The target is a DUF4085 family protein from Betaproteobacteria.

Target sequence: MKFFTLEWWQSGCEAAPEVFARYDAHLSAIQPQLPPALVEFQSAFTLHDSEVKRVFCDFDRKLLVLELDGWDMNLTHPIYYTLTFSGVSVFEQQFPKEREFEAELGDLGYWEFDISAKGTEVRMLFVSSAEFRVVFTDFAFHHVSTEA

Starting binder: MSEAERLQKEFKAKAEAAKTVKEIDEAFDEFMEAYFEALEAGIGDKYPHVPLSAAKVIYKVTRRALEIEEARQ

In silico complex, binder last:
């Protein structure tokens, strides 16, 4: 994580307006290089407090699919997200060893987009301190309300 | 600062002082109740989810440390 660090989160998100301002400036600078569906997703949806339910990886097709129990922008109505990453060259998962007793990733707290040498990058930070890093060339999403 | 930010800072102070799993659980329950009351009253905060996310991660980390401490007693 480069903008929304674990240390910042665990300290209580101090100076959040300044952190978000730095990220918003970065996101604006890279936005012309982002896949259009990713820009659409970022503008209309949130991954805050989402729970990853499934990870599907197909190395031959360079495909990664994340399925999440997530929420609307107000964190009041449940939404099931399916995020599809194409042209995947990197999928890294990092877990702190001192947290080996954690059975679950826990809630997704923060995520950030960036540009890398091989395309677009997403970094995800979970409450368990786990991190995902995905480098990809294209993105699609699906969402459905799951209100019971 | 918003009411949600004030409640989160108050919870952080209680988490730093907590000595038992029971103490942190009670402090977090108090925070959650007060936070959602403030949310229903219409906080008008630009980032209302941020204080909640901070409280949740502080709670998880603190609770785990206290669980380990109590298991060693």
């Amino acid at each position: 994580m480069k903008f929304f660090t674990l240390e910042w989160w665990q300290s209580g998100c101090e100076a959040a307006p300044e952190v978000f301002a730095r990220y918003d400036a970065h996101l604006s600078a890279i936005q012309p290089q982002l896949p259009p569906a990713l820009v659409e997703f970022q503008s209309a949806f949130t991954l805050h407090d989402s729970e990853v339910k499934r990870v599907f990886c197909d190395f031959d097709r360079k495909l990664l699919v994340l399925e999440l129990d997530g929420w609307d922008m107000n964190l009041t109505h449940p939404i099931y997200y399916t995020l599809t990453f194409s042209g995947v060259s990197v999928f890294e998962q990092q877990f702190p060893k001192e947290r080996e007793f954690e059975a679950e990733l826990g809630d997704l707290g923060y995520w950030e987009f960036d540009i890398s040498a091989k395309g677009t990058e997403v970094r995800m930070l979970f409450v368990s301190s786990a991190e995902f890093r995905v480098v990809f060339t294209d993105f699609a999403f699906h969402h459905v309300s799951t209100e019971a | 600062m918003s009411e949600a930010e004030r409640l989160q800072k108050e919870f952080k102070a209680k988490a730093e002082a907590a000595k038992t799993v029971k103490e942190i659980d009670e402090a977090f329950d108090e925070f959650m109740e007060a936070y959602f009351e403030a949310l229903e009253a219409g906080i008008g905060d630009k980032y209302p989810h941020v204080p909640l996310s901070a409280a949740k991660v502080i709670y998880k980390v603190t609770r785990r440390a206290l669980e380990i401490e109590e298991a060693r007693q």

All structures and effects of edits here come from computational prediction, not from measurement.

Problem: What happens when the binder's third helix receives L52I + K60M + R64L?

Solution: The variant underperforms in silico, and the parent sequence stays. In the parent, Lys60 forms a salt bridge with target Glu102 and lies against target Val127, Arg64 rests on target Phe101, and Leu52 grazes target Asp49. The variant cannot be placed reliably on the target, so its contacts offer no explanation.

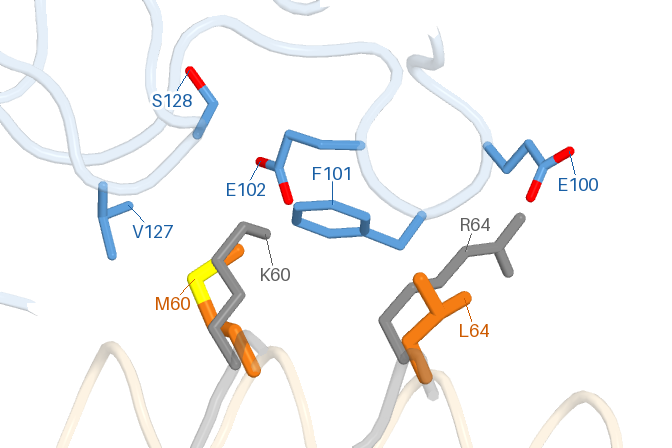
K60M + R64L near target Phe101, Glu102 and Val127, with old side chains gray, new ones orange and target residues blue. Only one of the repeated predictions is pictured each time, with dashes for its possible hydrogen bonds; some don't hold up in repeat predictions, and the text doesn't count them.

Problem: How does L52R, which adds a positive charge to the third helix, fare alone?

Solution: Predicted affinity is about the same, and the edit is not kept. Where leucine only brushes target Asp49, arginine forms a salt bridge with it. Meanwhile binder Lys12 loses its bridge to target Glu14, so gain and loss may cancel.

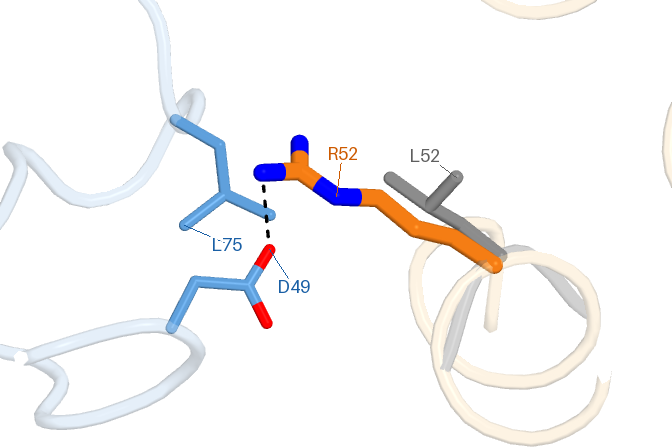
L52R beside target Asp49 and Leu75.

Problem: What does V61Y, an aromatic ring farther along that helix, do?

Solution: It is predicted to stabilize the complex and joins the parent sequence. Binder Val61 hardly reaches target Gln10, whereas tyrosine lies against target Phe101 and hydrogen-bonds to the backbone of target Val127 and Ser128. Binder Lys60 also gains a salt bridge with target Glu104. Tyrosine probably suits this site because its ring spans the gap and carries a hydroxyl to the exposed backbone.

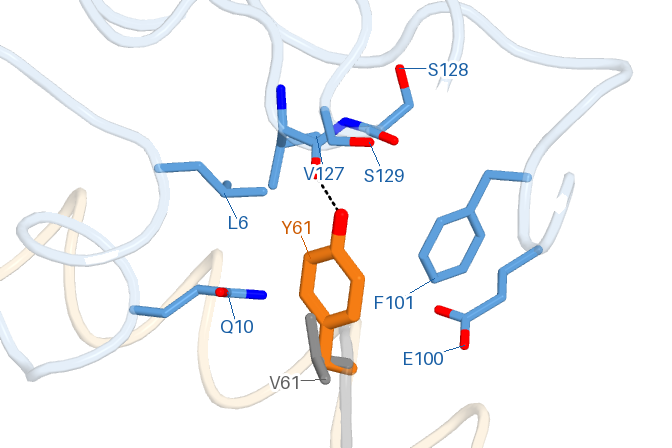
V61Y among target Gln10, Phe101, Val127 and Ser128.

Problem: What follows from Q8N, which shortens an amide side chain in the first helix?

Solution: The edit is computed to be unfavorable and is dropped. Binder Gln8 skims target Gly12, while asparagine makes no lasting contact. Reach may matter, though so faint a contact explains little.

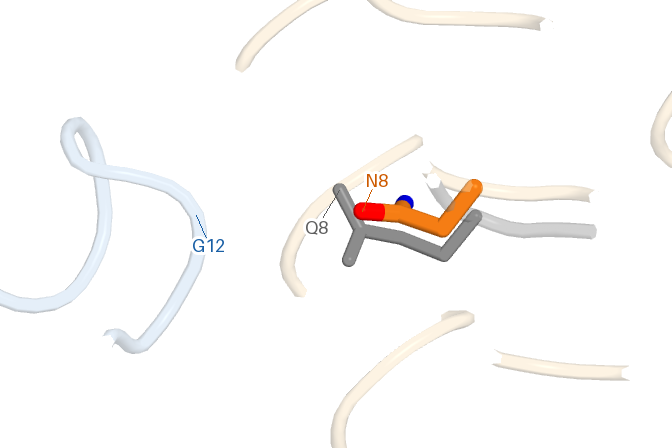
Q8N near target Gly12.

Problem: How does the third helix take A54S + K60Y + Y61K?

Solution: Predicted affinity is lower, so the parent sequence stands. Binder Lys61 only grazes target Gln10, giving up tyrosine's packing and backbone hydrogen bonds. Binder Tyr60 keeps target Val127 and Ser128 but loses Phe101 and the Glu104 bridge. At position 54, alanine meets target Gly12 and Cys13, and serine only Gly12. Undoing the tyrosine gain at 61 is a likely cost, but this step does not isolate it.

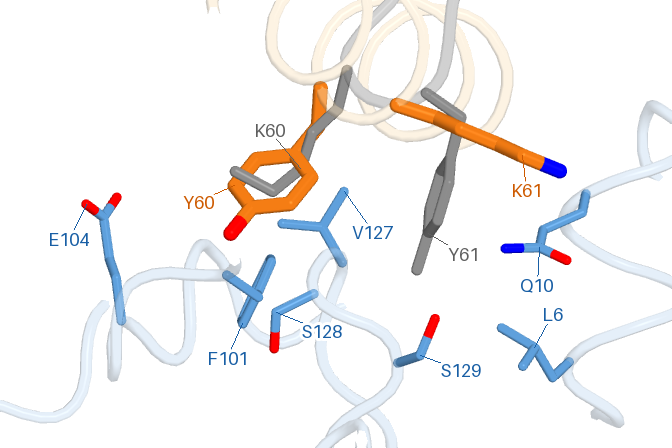
K60Y + Y61K with target Gln10, Phe101, Glu104 and Val127.

Problem: Suppose one side chain in that helix grows and another shrinks, with V57F + Y61S?

Solution: The pair underperforms in silico and is set aside. Binder Phe57 retains valine's contacts with target Trp9, Gln10 and Val127 and adds Leu6. Binder Ser61, however, has no stable partner, and binder Lys60 loses its bridge to target Glu104. The extra packing apparently fails to make up for these losses.

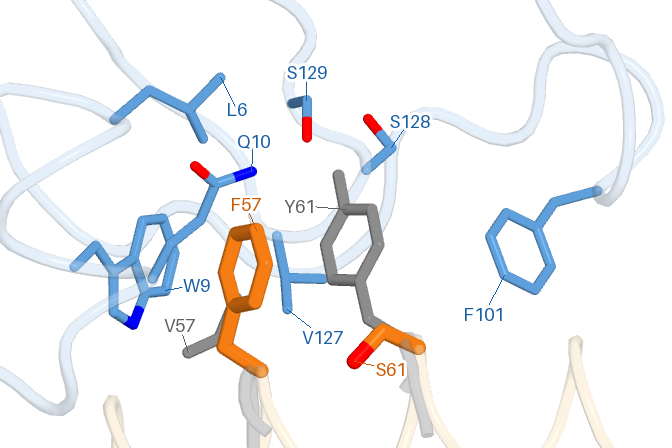
V57F + Y61S with target Leu6, Trp9, Gln10 and Val127.

Problem: What comes of I24V + Y61L + I68E, spread over the second and third helices?

Solution: This step is predicted to destabilize the complex and is discarded. Binder positions 24 and 68 make no persistent target contact before or after. Binder Leu61 rests on target Gln10, but its side chain cannot hydrogen-bond. Binder Lys60 and Arg64 both leave target Phe101, and the bridge to target Glu104 disappears. Hydrophobic bulk at 61 seems an incomplete substitute for tyrosine.

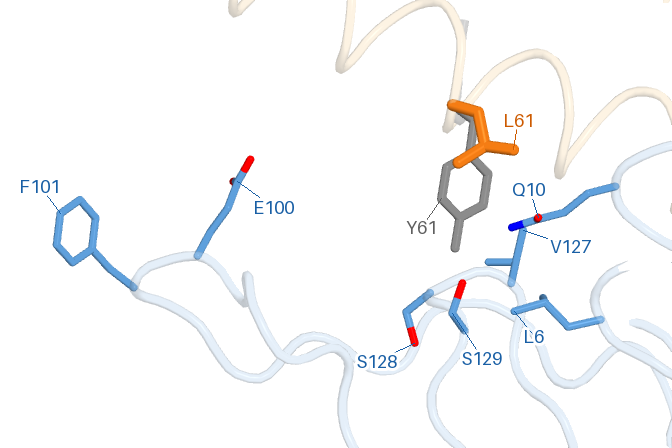
Y61L near target Gln10, Phe101, Val127 and Ser128.

Problem: And with different companions in those helices, as L39H + V50I + Y61L?

Solution: The combination is computed to be unfavorable, leaving the parent sequence unchanged. Binder Ile50 adds target Ala16 to valine's partners, Cys13 and Phe20, while binder His39 loses leucine's faint touch on target Asn74. Binder Leu61 again trades backbone hydrogen bonds for packing on target Gln10. The shared Y61L is the natural suspect in both steps, although it is not tested alone.

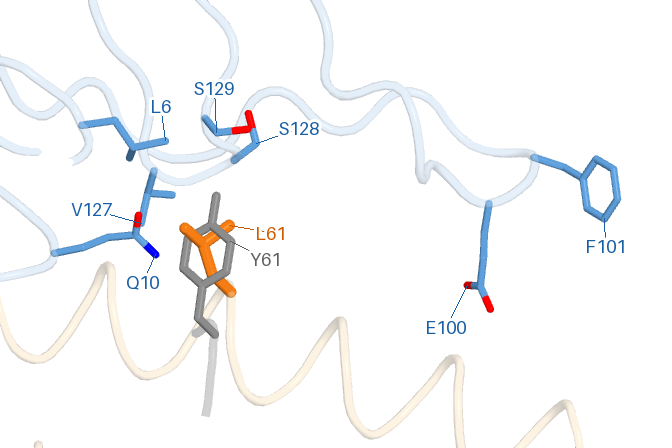
Y61L with target Leu6, Gln10, Phe101 and Val127.

Problem: What is the effect of H49V + P51W + K60Y, all in the third helix?

Solution: The variant outperforms the parent sequence in silico and replaces it. Binder Val49 gives up histidine's hydrogen bond to target His48 but packs against both that residue and target Leu75. Binder Trp51 covers target Cys13 and Ala16, where proline has no regular contact. Binder Tyr60 keeps target Val127 and Ser128, without lysine's salt bridge or its contact with target Phe101.

Elsewhere, binder Phe36, Val50 and Leu52 gain target Thr76, Trp8 and Leu75, respectively. Binder Tyr61 now leans on target Gln10 and keeps only its hydrogen bond to target Val127. Broader nonpolar packing plausibly outweighs the lost polar contacts, but no single edit can take the credit.

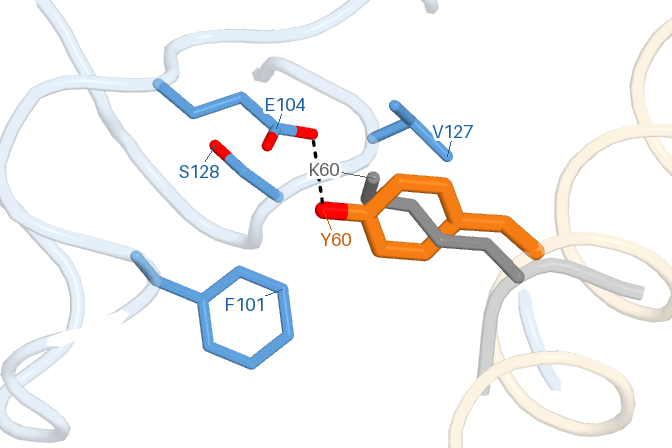
K60Y among target Phe101, Glu104, Val127 and Ser128.

Problem: What if each helix receives a small polar residue, through K12N + F36N + V49T?

Solution: Predicted affinity is far lower, and the edits are rejected. In the parent, Lys12 hydrogen-bonds to the backbone of target Ser11, Phe36 rests on target Thr76, and Val49 meets target His48 and Leu75. The variant has no dependable modelled position, so lost reach and lost nonpolar surface are only possible causes.

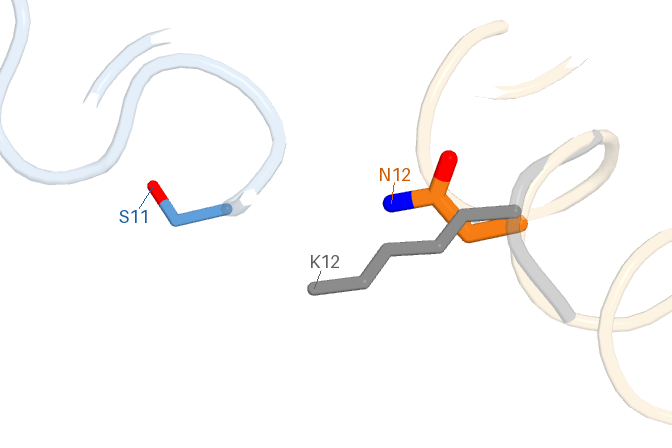
K12N near target Ser11, with the variant overlaid on the parent's pose.

Problem: How do shorter side chains in the third helix fare, with Y60T + R64N?

Solution: They are computed to be unfavorable and are not carried forward. Binder Thr60 holds target Val127 but loses tyrosine's contact with target Ser128. Binder Asn64 scarcely reaches target Phe101, against which arginine packs. Although binder Tyr61 gains packing on target Val127, the shorter pair probably covers this patch less well.

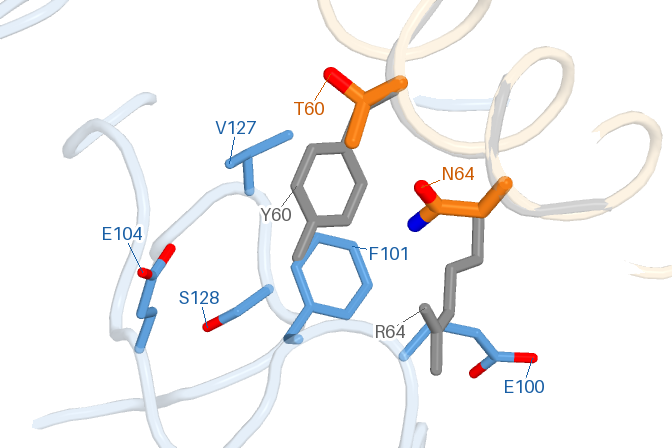
Y60T + R64N with target Phe101, Val127 and Ser128.

Problem: Where does L52F + Y61H + R64M, in the same helix, lead?

Solution: It underperforms in silico, and the parent sequence remains. Binder His61 preserves the hydrogen bond to the target Val127 backbone but not the packing on target Gln10. Binder Met64 loses target Phe101, and position 52 shifts from target Leu75 to Asp49. Other contacts rearrange, with binder Ser53 losing its hydrogen bond to target Tyr110 and binder Lys56 gaining a bridge to target Asp107. The losses seem to dominate.

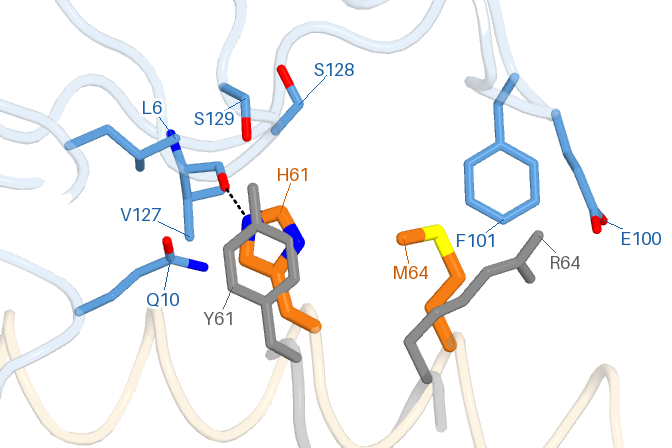
Y61H + R64M near target Gln10, Phe101 and Val127.

Problem: What about Y47F + V50A + Y61T, in the third helix and the loop before it?

Solution: These edits are predicted to destabilize the complex greatly and are dropped. The parent's Val50 nestles against target Trp8, Cys13 and Phe20, its Tyr61 engages target Gln10 and Val127, and its Tyr47 just brushes target Asp24. Trimming 50 and 61 could weaken two patches at once, but the variant's placement is too uncertain to show this.

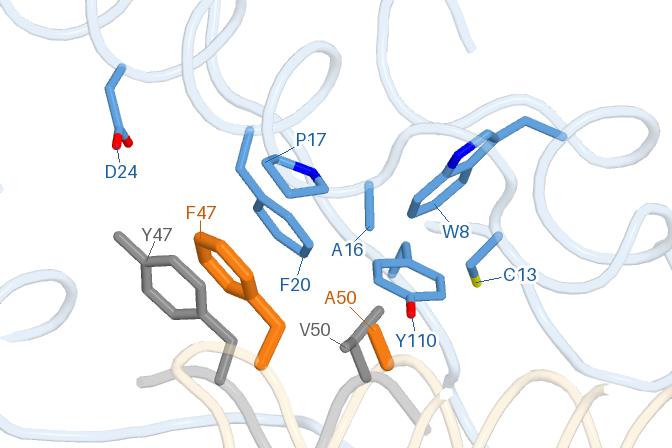
Y47F + V50A with target Trp8, Cys13, Phe20 and Asp24.

Problem: What does one extra carbon early in the third helix do, through V49I?

Solution: Predicted affinity is essentially unchanged, so valine stays. Both side chains contact target His48 and Leu75. Binder Phe36, Leu52 and Arg64 lose their packing on target Thr76, Leu75 and Phe101, so the contacts do not fully explain the tie.

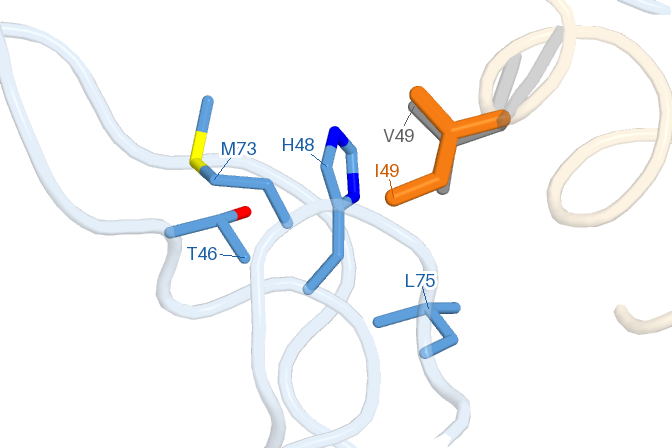
V49I beside target His48, Met73 and Leu75.

Problem: How does that helix respond to V49L + V50W + I58R?

Solution: The step is computed to be strongly unfavorable and is not kept. In the parent, Val49 meets target His48 and Leu75, Val50 sits among target Trp8, Cys13 and Phe20, and Ile58 skims target Gln10 and Gly12. Tryptophan may be too bulky for position 50, but no trustworthy arrangement of the variant emerges to confirm it.

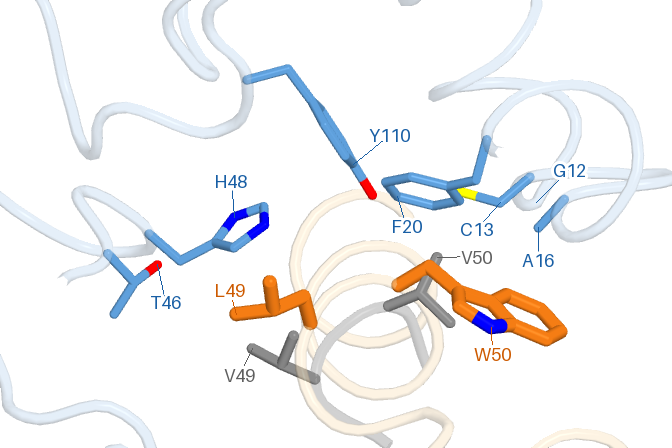
V49L + V50W with target Cys13, Phe20, His48 and Tyr110.

Problem: What results from redistributing that helix's aromatic rings, with W51Y + V57F + Y61Q?

Solution: The variant underperforms by a wide margin in silico and is discarded. Binder Tyr51 loses tryptophan's hold on target Cys13 and Ala16. Binder Phe57 again adds target Leu6, while binder Gln61 keeps the bond to target Val127 without packing on target Gln10. Binder Lys12, Val49 and Val50 also lose target Ser11, Leu75 and Trp8, respectively, suggesting a broadly loosened interface.

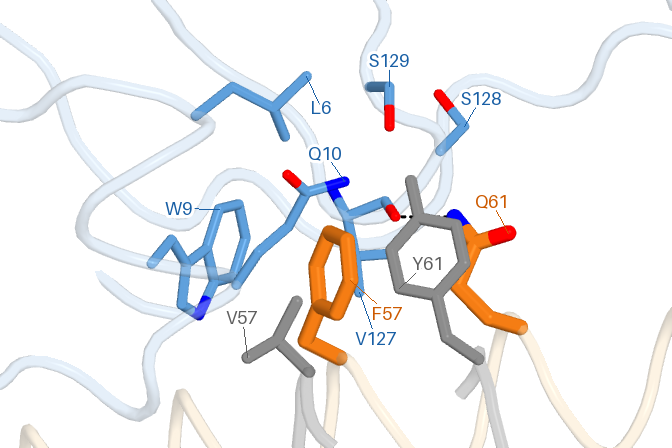
V57F + Y61Q among target Leu6, Trp9, Gln10 and Val127.

Problem: What happens with F36Y + V57I, adding a hydroxyl in the second helix and a carbon in the third?

Solution: Predicted affinity is higher, and both edits are kept. Binder Tyr36 retains phenylalanine's packing on target Thr76 and adds a hydrogen bond to the backbone of target Leu75. Binder Ile57 meets target Trp9, Gln10 and Val127, just as valine does, while binder Tyr60 loses target Ser128. The new bond, a snugger fit at 57, or both could be responsible.

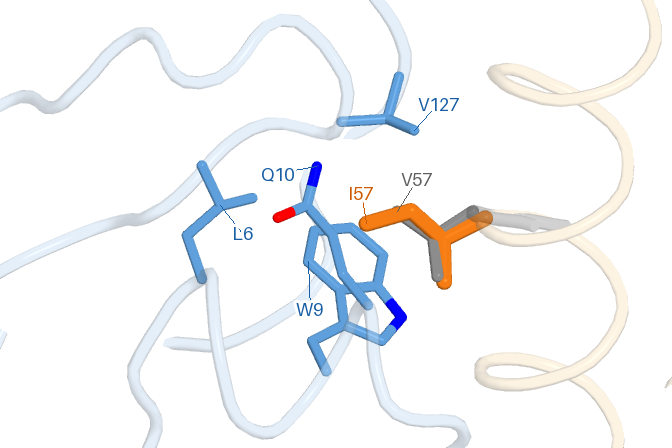
V57I with target Leu6, Trp9, Gln10 and Val127.

The best design carries F36Y + H49V + P51W + V57I + K60Y + V61Y. It far outperforms the starting binder in silico, and its interface is predicted with confidence.

Final binder: MSEAERLQKEFKAKAEAAKTVKEIDEAFDEFMEAYYEALEAGIGDKYPVVWLSAAKIIYYYTRRALEIEEARQ

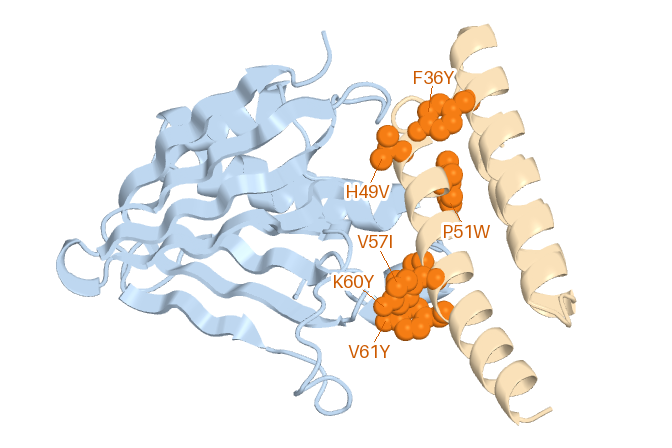
The whole final complex, with the target pale blue, the binder pale orange and side chains that differ from the start as orange spheres.

What, then, does this target want? The predictions favor a largely nonpolar third helix, supported by hydrogen bonds to the target's backbone. The clearest preference is tyrosine at binder position 61, which combines packing with a bond to target Val127. The other preferences rest mostly on grouped edits: valine or isoleucine at 49 against target His48 and Leu75, valine at 50 beside target Trp8 and Phe20, tryptophan at 51 over target Cys13 and Ala16, isoleucine at 57 against target Trp9, tyrosine at 60 on target Val127, and tyrosine at 36 reaching the backbone of target Leu75. The binder's original Lys12, Ser53 and Lys56 supply modelled polar contacts with target Ser11, Tyr110 and Asp49, respectively.

The predictions disfavor combinations that replace binder Tyr61 or Arg64, make position 50 tiny or bulky, put phenylalanine at 57, or bring small polar residues to 12, 36 and 49, as well as Q8N alone. They also suggest judging the whole interface, since an added salt bridge or packing contact can come with losses elsewhere.